A phenylalanine on a helix, with leucine, valine and alanine side chains nearby, is the most distinctive residue of this site on the PTS system mannose-specific IIB component from the Terrabacteria group. The neighboring loops add polar and charged residues. The binder is a helical minibinder of 94 residues. Every structure and every shift in binding described here comes from computation, not experiment.

Target sequence: MRNIVLTRIDERLIHGQVMTSWLKVSSANVVLIIDDASASNTFLKRVLLAAAPKELKVYVMTHTDAAVYLKEASEPGEKIFIITKVPKPLLQIIKEGVILHEIILGNMGGAEGRKMFSRNISASPEEIQDMREIINCGVSIYCQMIPADLKENIKGLL

Starting binder: SPLTPEEQAAAEARAKELAKEYKVFLKENKEELAGKKLVQVLIDFIVYVMKKSDGVLKRKIDGTDDKDEILYMVMKWLLKNPGLSVFLENVLAQ

The two are predicted to dock like this:
């Protein structure tokens, strides 16, 4: 299993200023973006890769490829930050045997079919169910927008 | 989901229209685009098309200085527009 130091849900992926703070506190040197649509779209992939600092390795994968990659033996000094736009890819890799202990739920803004769930977080019934299934697999999910915020376990909010 | 044959044909037709518009965009904006990398030129073109296509998007884009918010809107719009994806694949293959 590769060394996963942080797992976060944020619809802006790596483009938000808040992401810089999370990269710093995690000491991650690899970012793994799990997004099937972006992984299959050459332009989106180039945009995501071009936004990254040069010192940071950024990968964009489907959930299937990410599960294969994460189950490989860890490399010395490798520290992986996983980021997704929505909960589903994380549920999918957990079901494929990737070991996660906690997920930080960040920005999921208002959209069609989503209802406000917590401050700055909206989720659809399907996204809520995905998060319940993740928790049922033994993975904790915390709301935390910035590293300085107190963690709020979403189990009490579901 | 894969596109149906009808959706694929519509996407390809739209991509041809976008290619024509792109050539005009490059000529009309050559000084402003000078020195920009291809990816940035393409982002600028997509923003231009978004603003012409949707007055709500125009107001949102013009109402923000946050480049990351604009890029997020571009990525969302691209996912909803197969013709734009076909156009971009064609440009990037050159």
């Amino acid at each position: 299993m590769r060394n996963i130091v942080l797992t976060r849900i944020d619809e802006r992926l790596i483009h938000g200023q808040v992401m810089t703070s999370w990269l710093k506190v995690s000491s991650a040197n690899v970012v793994l973006i799990i997004d099937d649509a972006s992984a299959s779209n050459t332009f989106l992939k180039r945009v995501l890769l071009a936004a990254a600092p040069k010192e940071l390795k950024v990968y964009v994968m489907t959930h299937t490829d990410a599960a294969v990659y994460l189950k490989e033996a860890s490399e010395p000094g490798e520290k992986i930050f996983i980021i997704t736009k929505v909960p589903k890819p994380l549920l999918q890799i957990i079901k494929e045997g990737v070991i996660l202990h906690e997920i930080i739920l960040g920005n999921m803004g208002g959209a069609e079919g989503r209802k406000m769930f917590s401050r700055n977080i909206s989720a659809s019934p399907e996204e809520i169910q995905d998060m319940r299934e993740i928790i049922n697999c033994g993975v904790s999910i915390y709301c935390q927008m910035i590293p300085a915020d107190l963690k709020e376990n979403i189990k009490g909010l579901l | 989901s894969p596109l149906t044959p009808e959706e694929q044909a519509a996407a390809e037709a739209r991509a041809k229209e976008l290619a024509k518009e792109y050539k005009v965009f490059l000529k009309e904006n050559k000084e402003e685009l000078a020195g920009k990398k291809l990816v940035q030129v393409l982002i600028d073109f997509i923003v231009y098309v978004m603003k012409k296509s949707d007055g709500v998007l125009k107001r949102k884009i013009d109402g923000t200085d946050d480049k990351d918010e604009i890029l997020y809107m571009v990525m969302k719009w691209l996912l909803k527009n197969p013709g734009l994806s076909v156009f971009l694949e064609n440009v990037l293959a050159q």

Each round makes one mutation in the parent, the best design up to that point, and is judged against it.

## Round 1: position 79

When L to F at position 79, in the binder's fourth helix, is modeled, the complex is destabilized. Neither version settles into a reliable placement on the target, so there are no contacts to explain the loss. The starting design remains the parent.

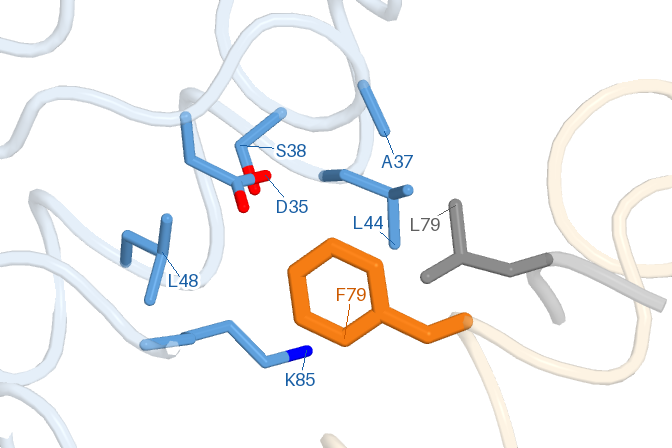
L to F at position 79, with the old side chain in gray, the new one in orange, and target residues including L44, L48 and K85 in blue. Throughout, dashed lines are the polar contacts of just the one model drawn; the text goes by what most predictions agree on, which may be fewer bonds.

## Round 2: position 39

The variant with V to L at position 39, in the second helix, is predicted to be a stronger binder. It now takes up a defined position, with L39 lying against the target's F43, R46 and V47. Leucine's extra reach may help seat a binder that otherwise has little hold. This becomes the parent.

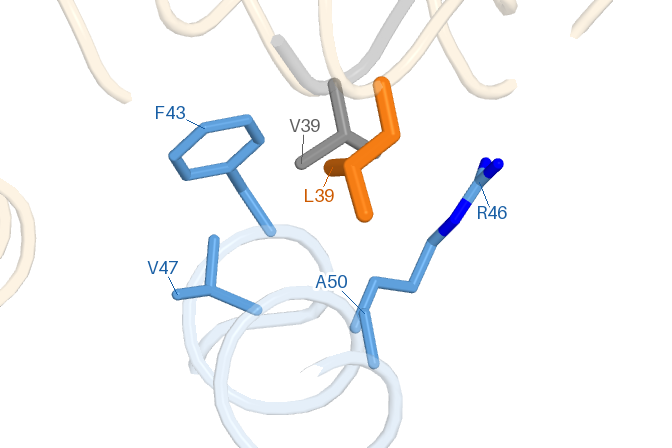
V to L at position 39, with target residues F43, R46, V47 and A50.

## Round 3: position 88

Upon mutation of L to A at position 88, in the fifth helix, the complex is expected to form more readily. Alanine touches the target's F43, as leucine did, but contacts appear elsewhere: binder I43 meets target V47, and binder E89 meets target T42 and F43. The smaller side chain probably lets the helices settle closer around the ring. A88 is carried forward.

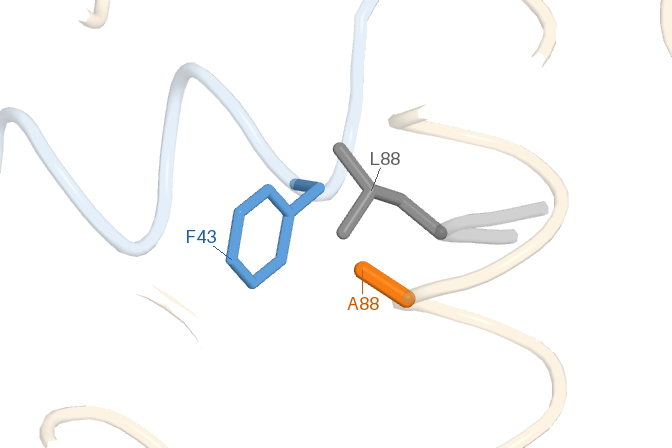
L to A at position 88, with the target's F43.

## Round 4: position 72

Modeling Y to D at position 72, in the fourth helix, gives a less stable complex. The tyrosine rests against the target's R12, whereas aspartate, despite its complementary charge, finds no lasting partner. Binder E89 also loses its contact with target F43 and its salt bridge to R46. Aspartate seems too short to replace the broad aromatic surface, and Y72 stays.

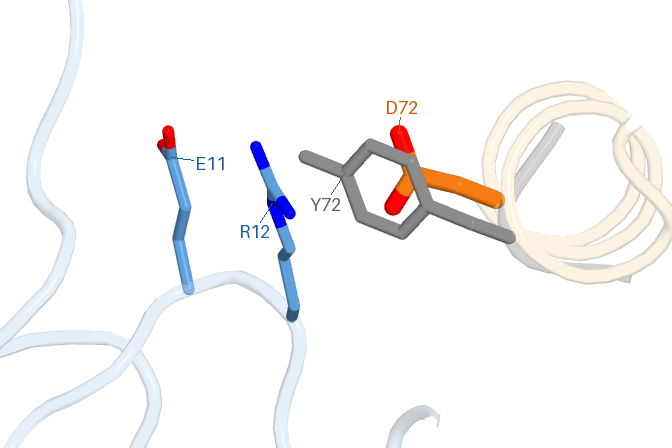
Y to D at position 72, with target residues E11 and R12.

## Round 5: position 88

With A to Y at position 88, the design is predicted to bind far more weakly. Tyrosine keeps the contact with target F43 and adds T42, but the adjacent binder E89 loses its hold on target T42, F43 and R46. The large ring likely wedges the surfaces apart. The parent keeps its alanine.

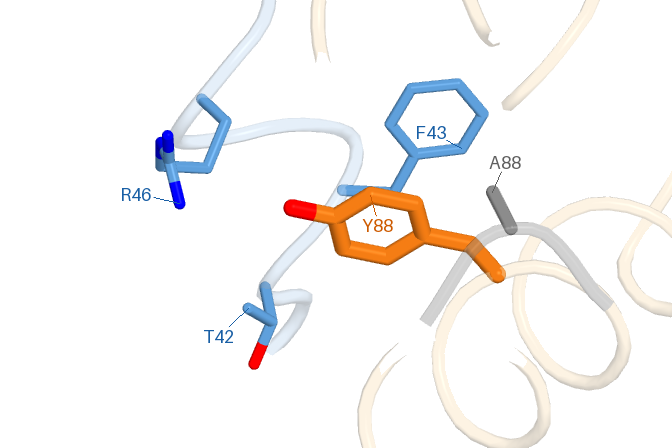
A to Y at position 88, with target residues T42, F43 and R46.

## Round 6: position 78

After L to I at position 78, in the fourth helix, the modeled complex forms about as readily. Both isomers sit against the target's F43 and L44. Binder I43 and V74 pick up target F43 and binder L71 reaches target V47, while binder E89 gives up its F43 contact and its salt bridge to R46. These shifts may simply cancel, and L78 is retained.

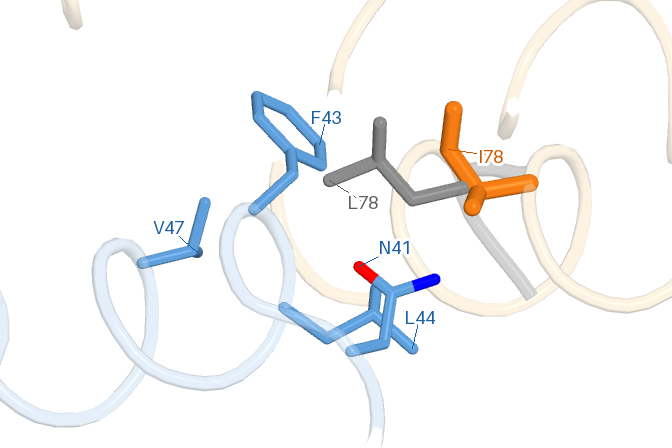
L to I at position 78, with target residues N41, F43, L44 and V47.

## Round 7: position 89

When E to N at position 89, in the fifth helix, is modeled, the complex is stabilized. Glutamate lies across the target's T42, F43 and R46 and pairs with the arginine's charge. Asparagine instead hydrogen-bonds to target N41 and the backbone of F43, and binder L71 gains a contact with target A50. A short, well-placed amide appears to be worth more here than a salt bridge. This is the new parent.

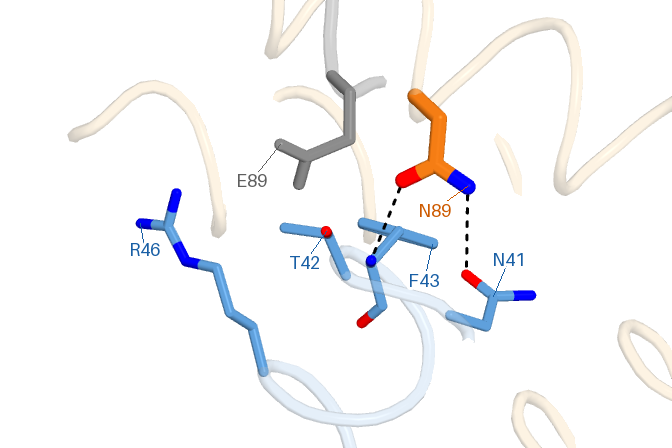
E to N at position 89, with target residues N41, T42, F43 and R46.

## Round 8: position 39

The variant carrying L to E at position 39 is, in the model, a weaker binder. Glutamate stays against the target's R46 and forms a salt bridge with it, but drops leucine's contact with F43. Binder I43 now touches that ring, yet the exchange apparently does not pay in this parent. L39 stays.

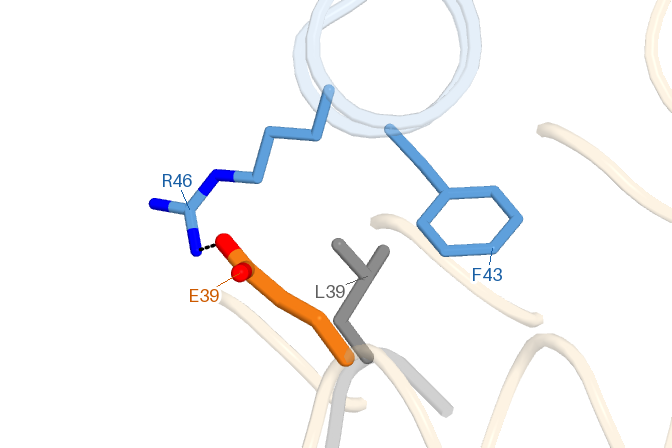
L to E at position 39, with target residues F43 and R46.

## Round 9: position 88

Upon mutation of A to I at position 88, the complex is predicted to form far less readily. Where alanine sits against the target's F43, isoleucine leaves the binder without a dependable placement, so its contacts cannot be read. Leucine, tyrosine and isoleucine all fare worse than alanine, which suggests a shortage of room. The parent is unchanged.

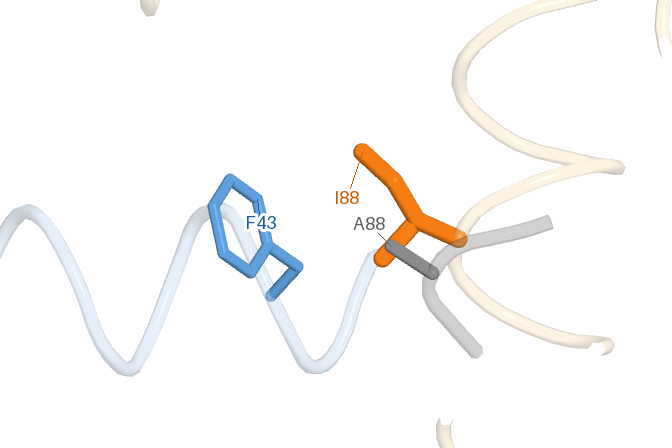
A to I at position 88, with the target's F43.

## Round 10: position 46

Modeling I to T at position 46, in the binder's second helix, gives a more stable complex. Isoleucine presses on the target's F43 and threonine only grazes it, but binder I43 and L84 now both reach the ring. As at position 88, trimming one side chain seems to let others close in. T46 is carried forward.

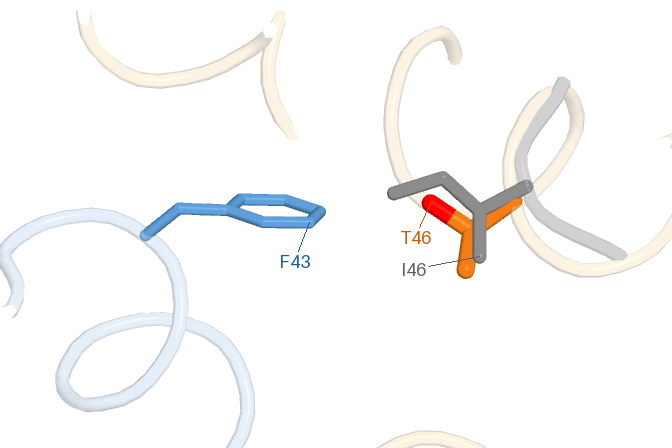
I to T at position 46, with the target's F43.

## Round 11: position 79

The variant with L to Q at position 79 is predicted to bind about as well as the parent. Leucine's nonpolar contact with target L44 gives way to a hydrogen bond from glutamine to target K85. The trade looks roughly even, and L79 is kept.

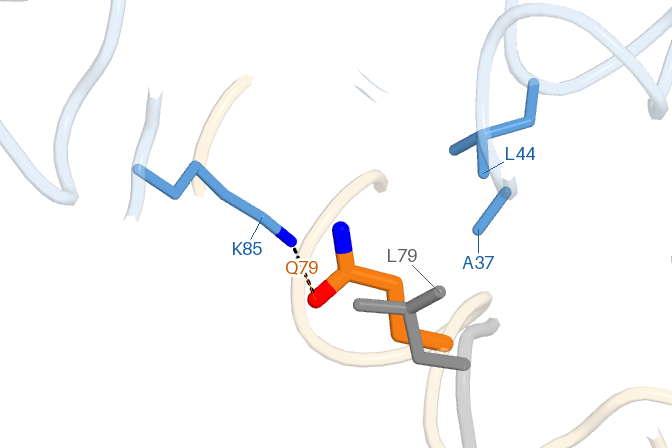
L to Q at position 79, with target residues A37, L44 and K85.

## Round 12: position 39

After L to D at position 39, the complex is expected to form about as readily. Like glutamate, aspartate gives up target F43 and makes a salt bridge with R46; binder M75 also loses target L48. The contacts do not explain why one acid is tolerated and the other is not, though the parent has acquired T46 in between. L39 remains.

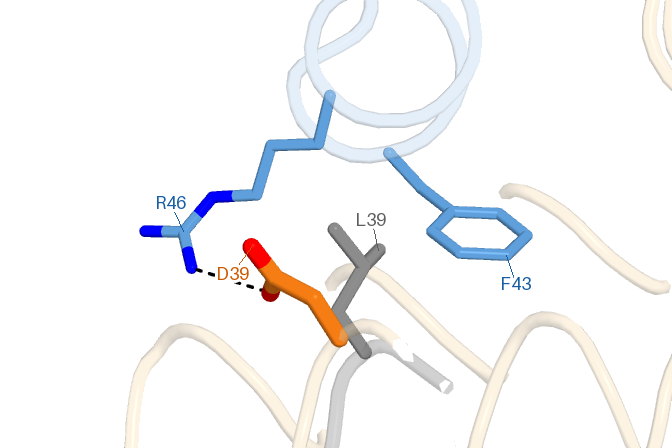
L to D at position 39, with target residues F43 and R46.

## Round 13: position 89

When N to Y at position 89 is modeled, the complex is destabilized. Tyrosine leans on the target's T42 but forfeits the hydrogen bonds to N41 and the F43 backbone, and binder L92 loses touch with target R46. This supports the idea that polar fit matters more here than surface area. N89 stays.

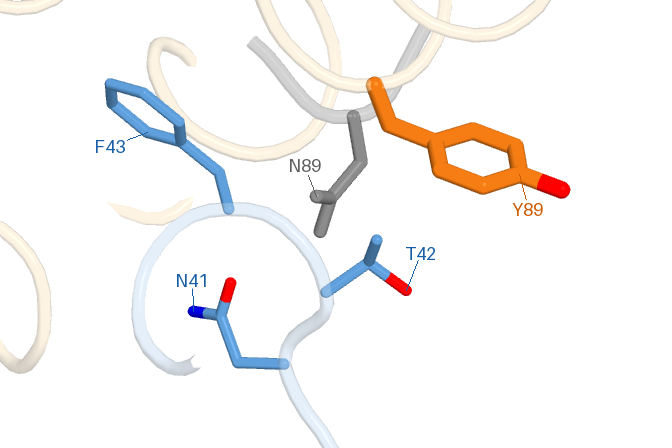
N to Y at position 89, with target residues N41, T42 and F43.

## Round 14: position 84

With L to S at position 84, in the fifth helix, predicted binding is essentially unchanged. Leucine touches the target's F43, while serine makes no persistent contact. With several other side chains around the ring, this one appears dispensable. The parent retains L84.

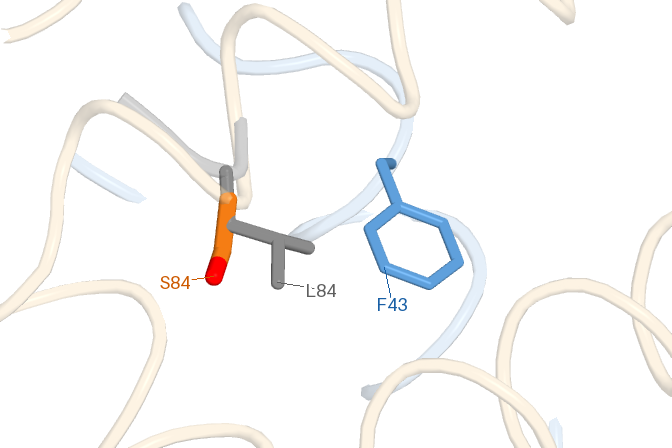
L to S at position 84, with the target's F43.

## Round 15: position 75

Upon mutation of M to S at position 75, in the fourth helix, the modeled complex forms more readily. Methionine lies against the target's H15, L44 and L48, whereas serine only brushes H15, L44 and V47. Binder D68 now settles against H15 and hydrogen-bonds to it, including through the backbone. The methionine may have been holding that loop at a distance. S75 is carried forward.

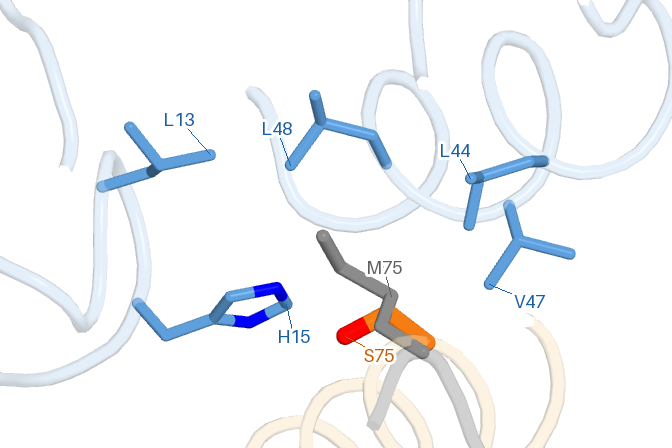
M to S at position 75, with target residues L13, H15, L44, V47 and L48.

## Round 16: position 39

When L to V at position 39 is modeled, restoring the starting residue, the complex is largely unaffected. Valine keeps the contact with target R46 but loses F43. The extra reach that seemed useful in round 2 presumably matters less now that the rest of the interface has improved. The parent keeps L39.

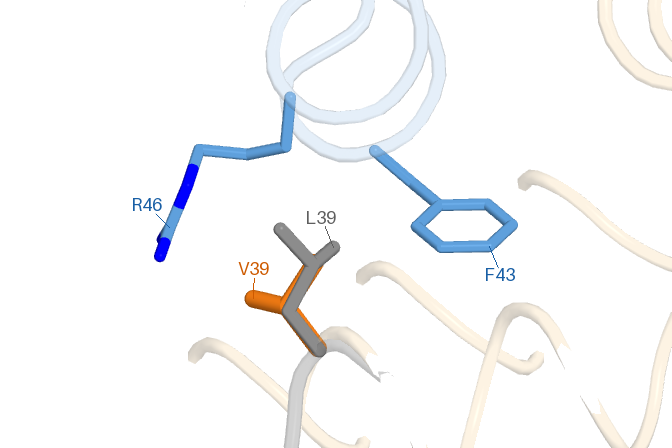
L to V at position 39, with target residues F43 and R46.

## The best design

The best design combines V to L at position 39, I to T at position 46, M to S at position 75, L to A at position 88 and E to N at position 89. It is predicted to bind far better than the start, with a confidently modeled interface.

Final binder: SPLTPEEQAAAEARAKELAKEYKVFLKENKEELAGKKLLQVLIDFTVYVMKKSDGVLKRKIDGTDDKDEILYMVSKWLLKNPGLSVFANNVLAQ

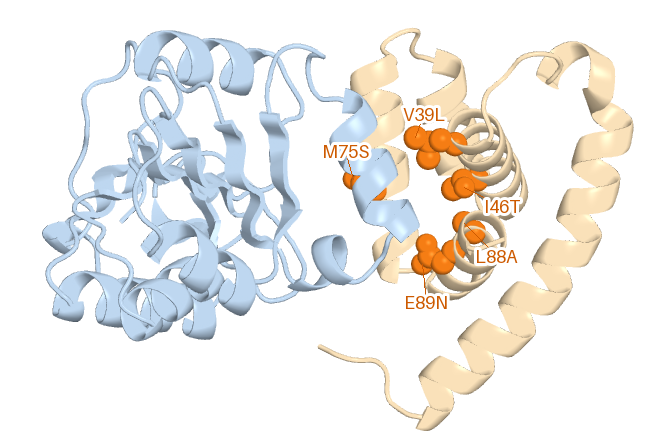
The whole final complex, with the target in pale blue, the binder in pale orange and the side chains that differ from the start as orange spheres.

## What the target wants

The predictions favor a nonpolar cradle around the target's F43, built from binder L39, L42, I43, L78, L84, A88 and L92. The greasy surface continues along the target helix, with binder L78 and L79 on target L44, binder I43 and V74 on target V47, and binder L71 on target A50 and A51.

At the edges they favor specific polar partners. Asparagine is the preferred residue of those tried at position 89, bonding to the target's F43 backbone and, alongside binder S85, to N41. Binder D68 engages target H15 and G16, binder E69 pairs with target R12, and the binder's aromatic Y72 covers R12 and H15.

The main thing to avoid appears to be crowding. The models prefer small side chains at binder positions 46, 75 and especially 88, and they disfavor aspartate at 72, phenylalanine at 79, tyrosine at 89 and, in the parent where it is tried, glutamate at 39. Isoleucine at 78, glutamine at 79 and serine at 84 are each tolerated. Leucine is a sound choice at 39, though valine or aspartate is predicted to serve about as well once the surrounding interface fits.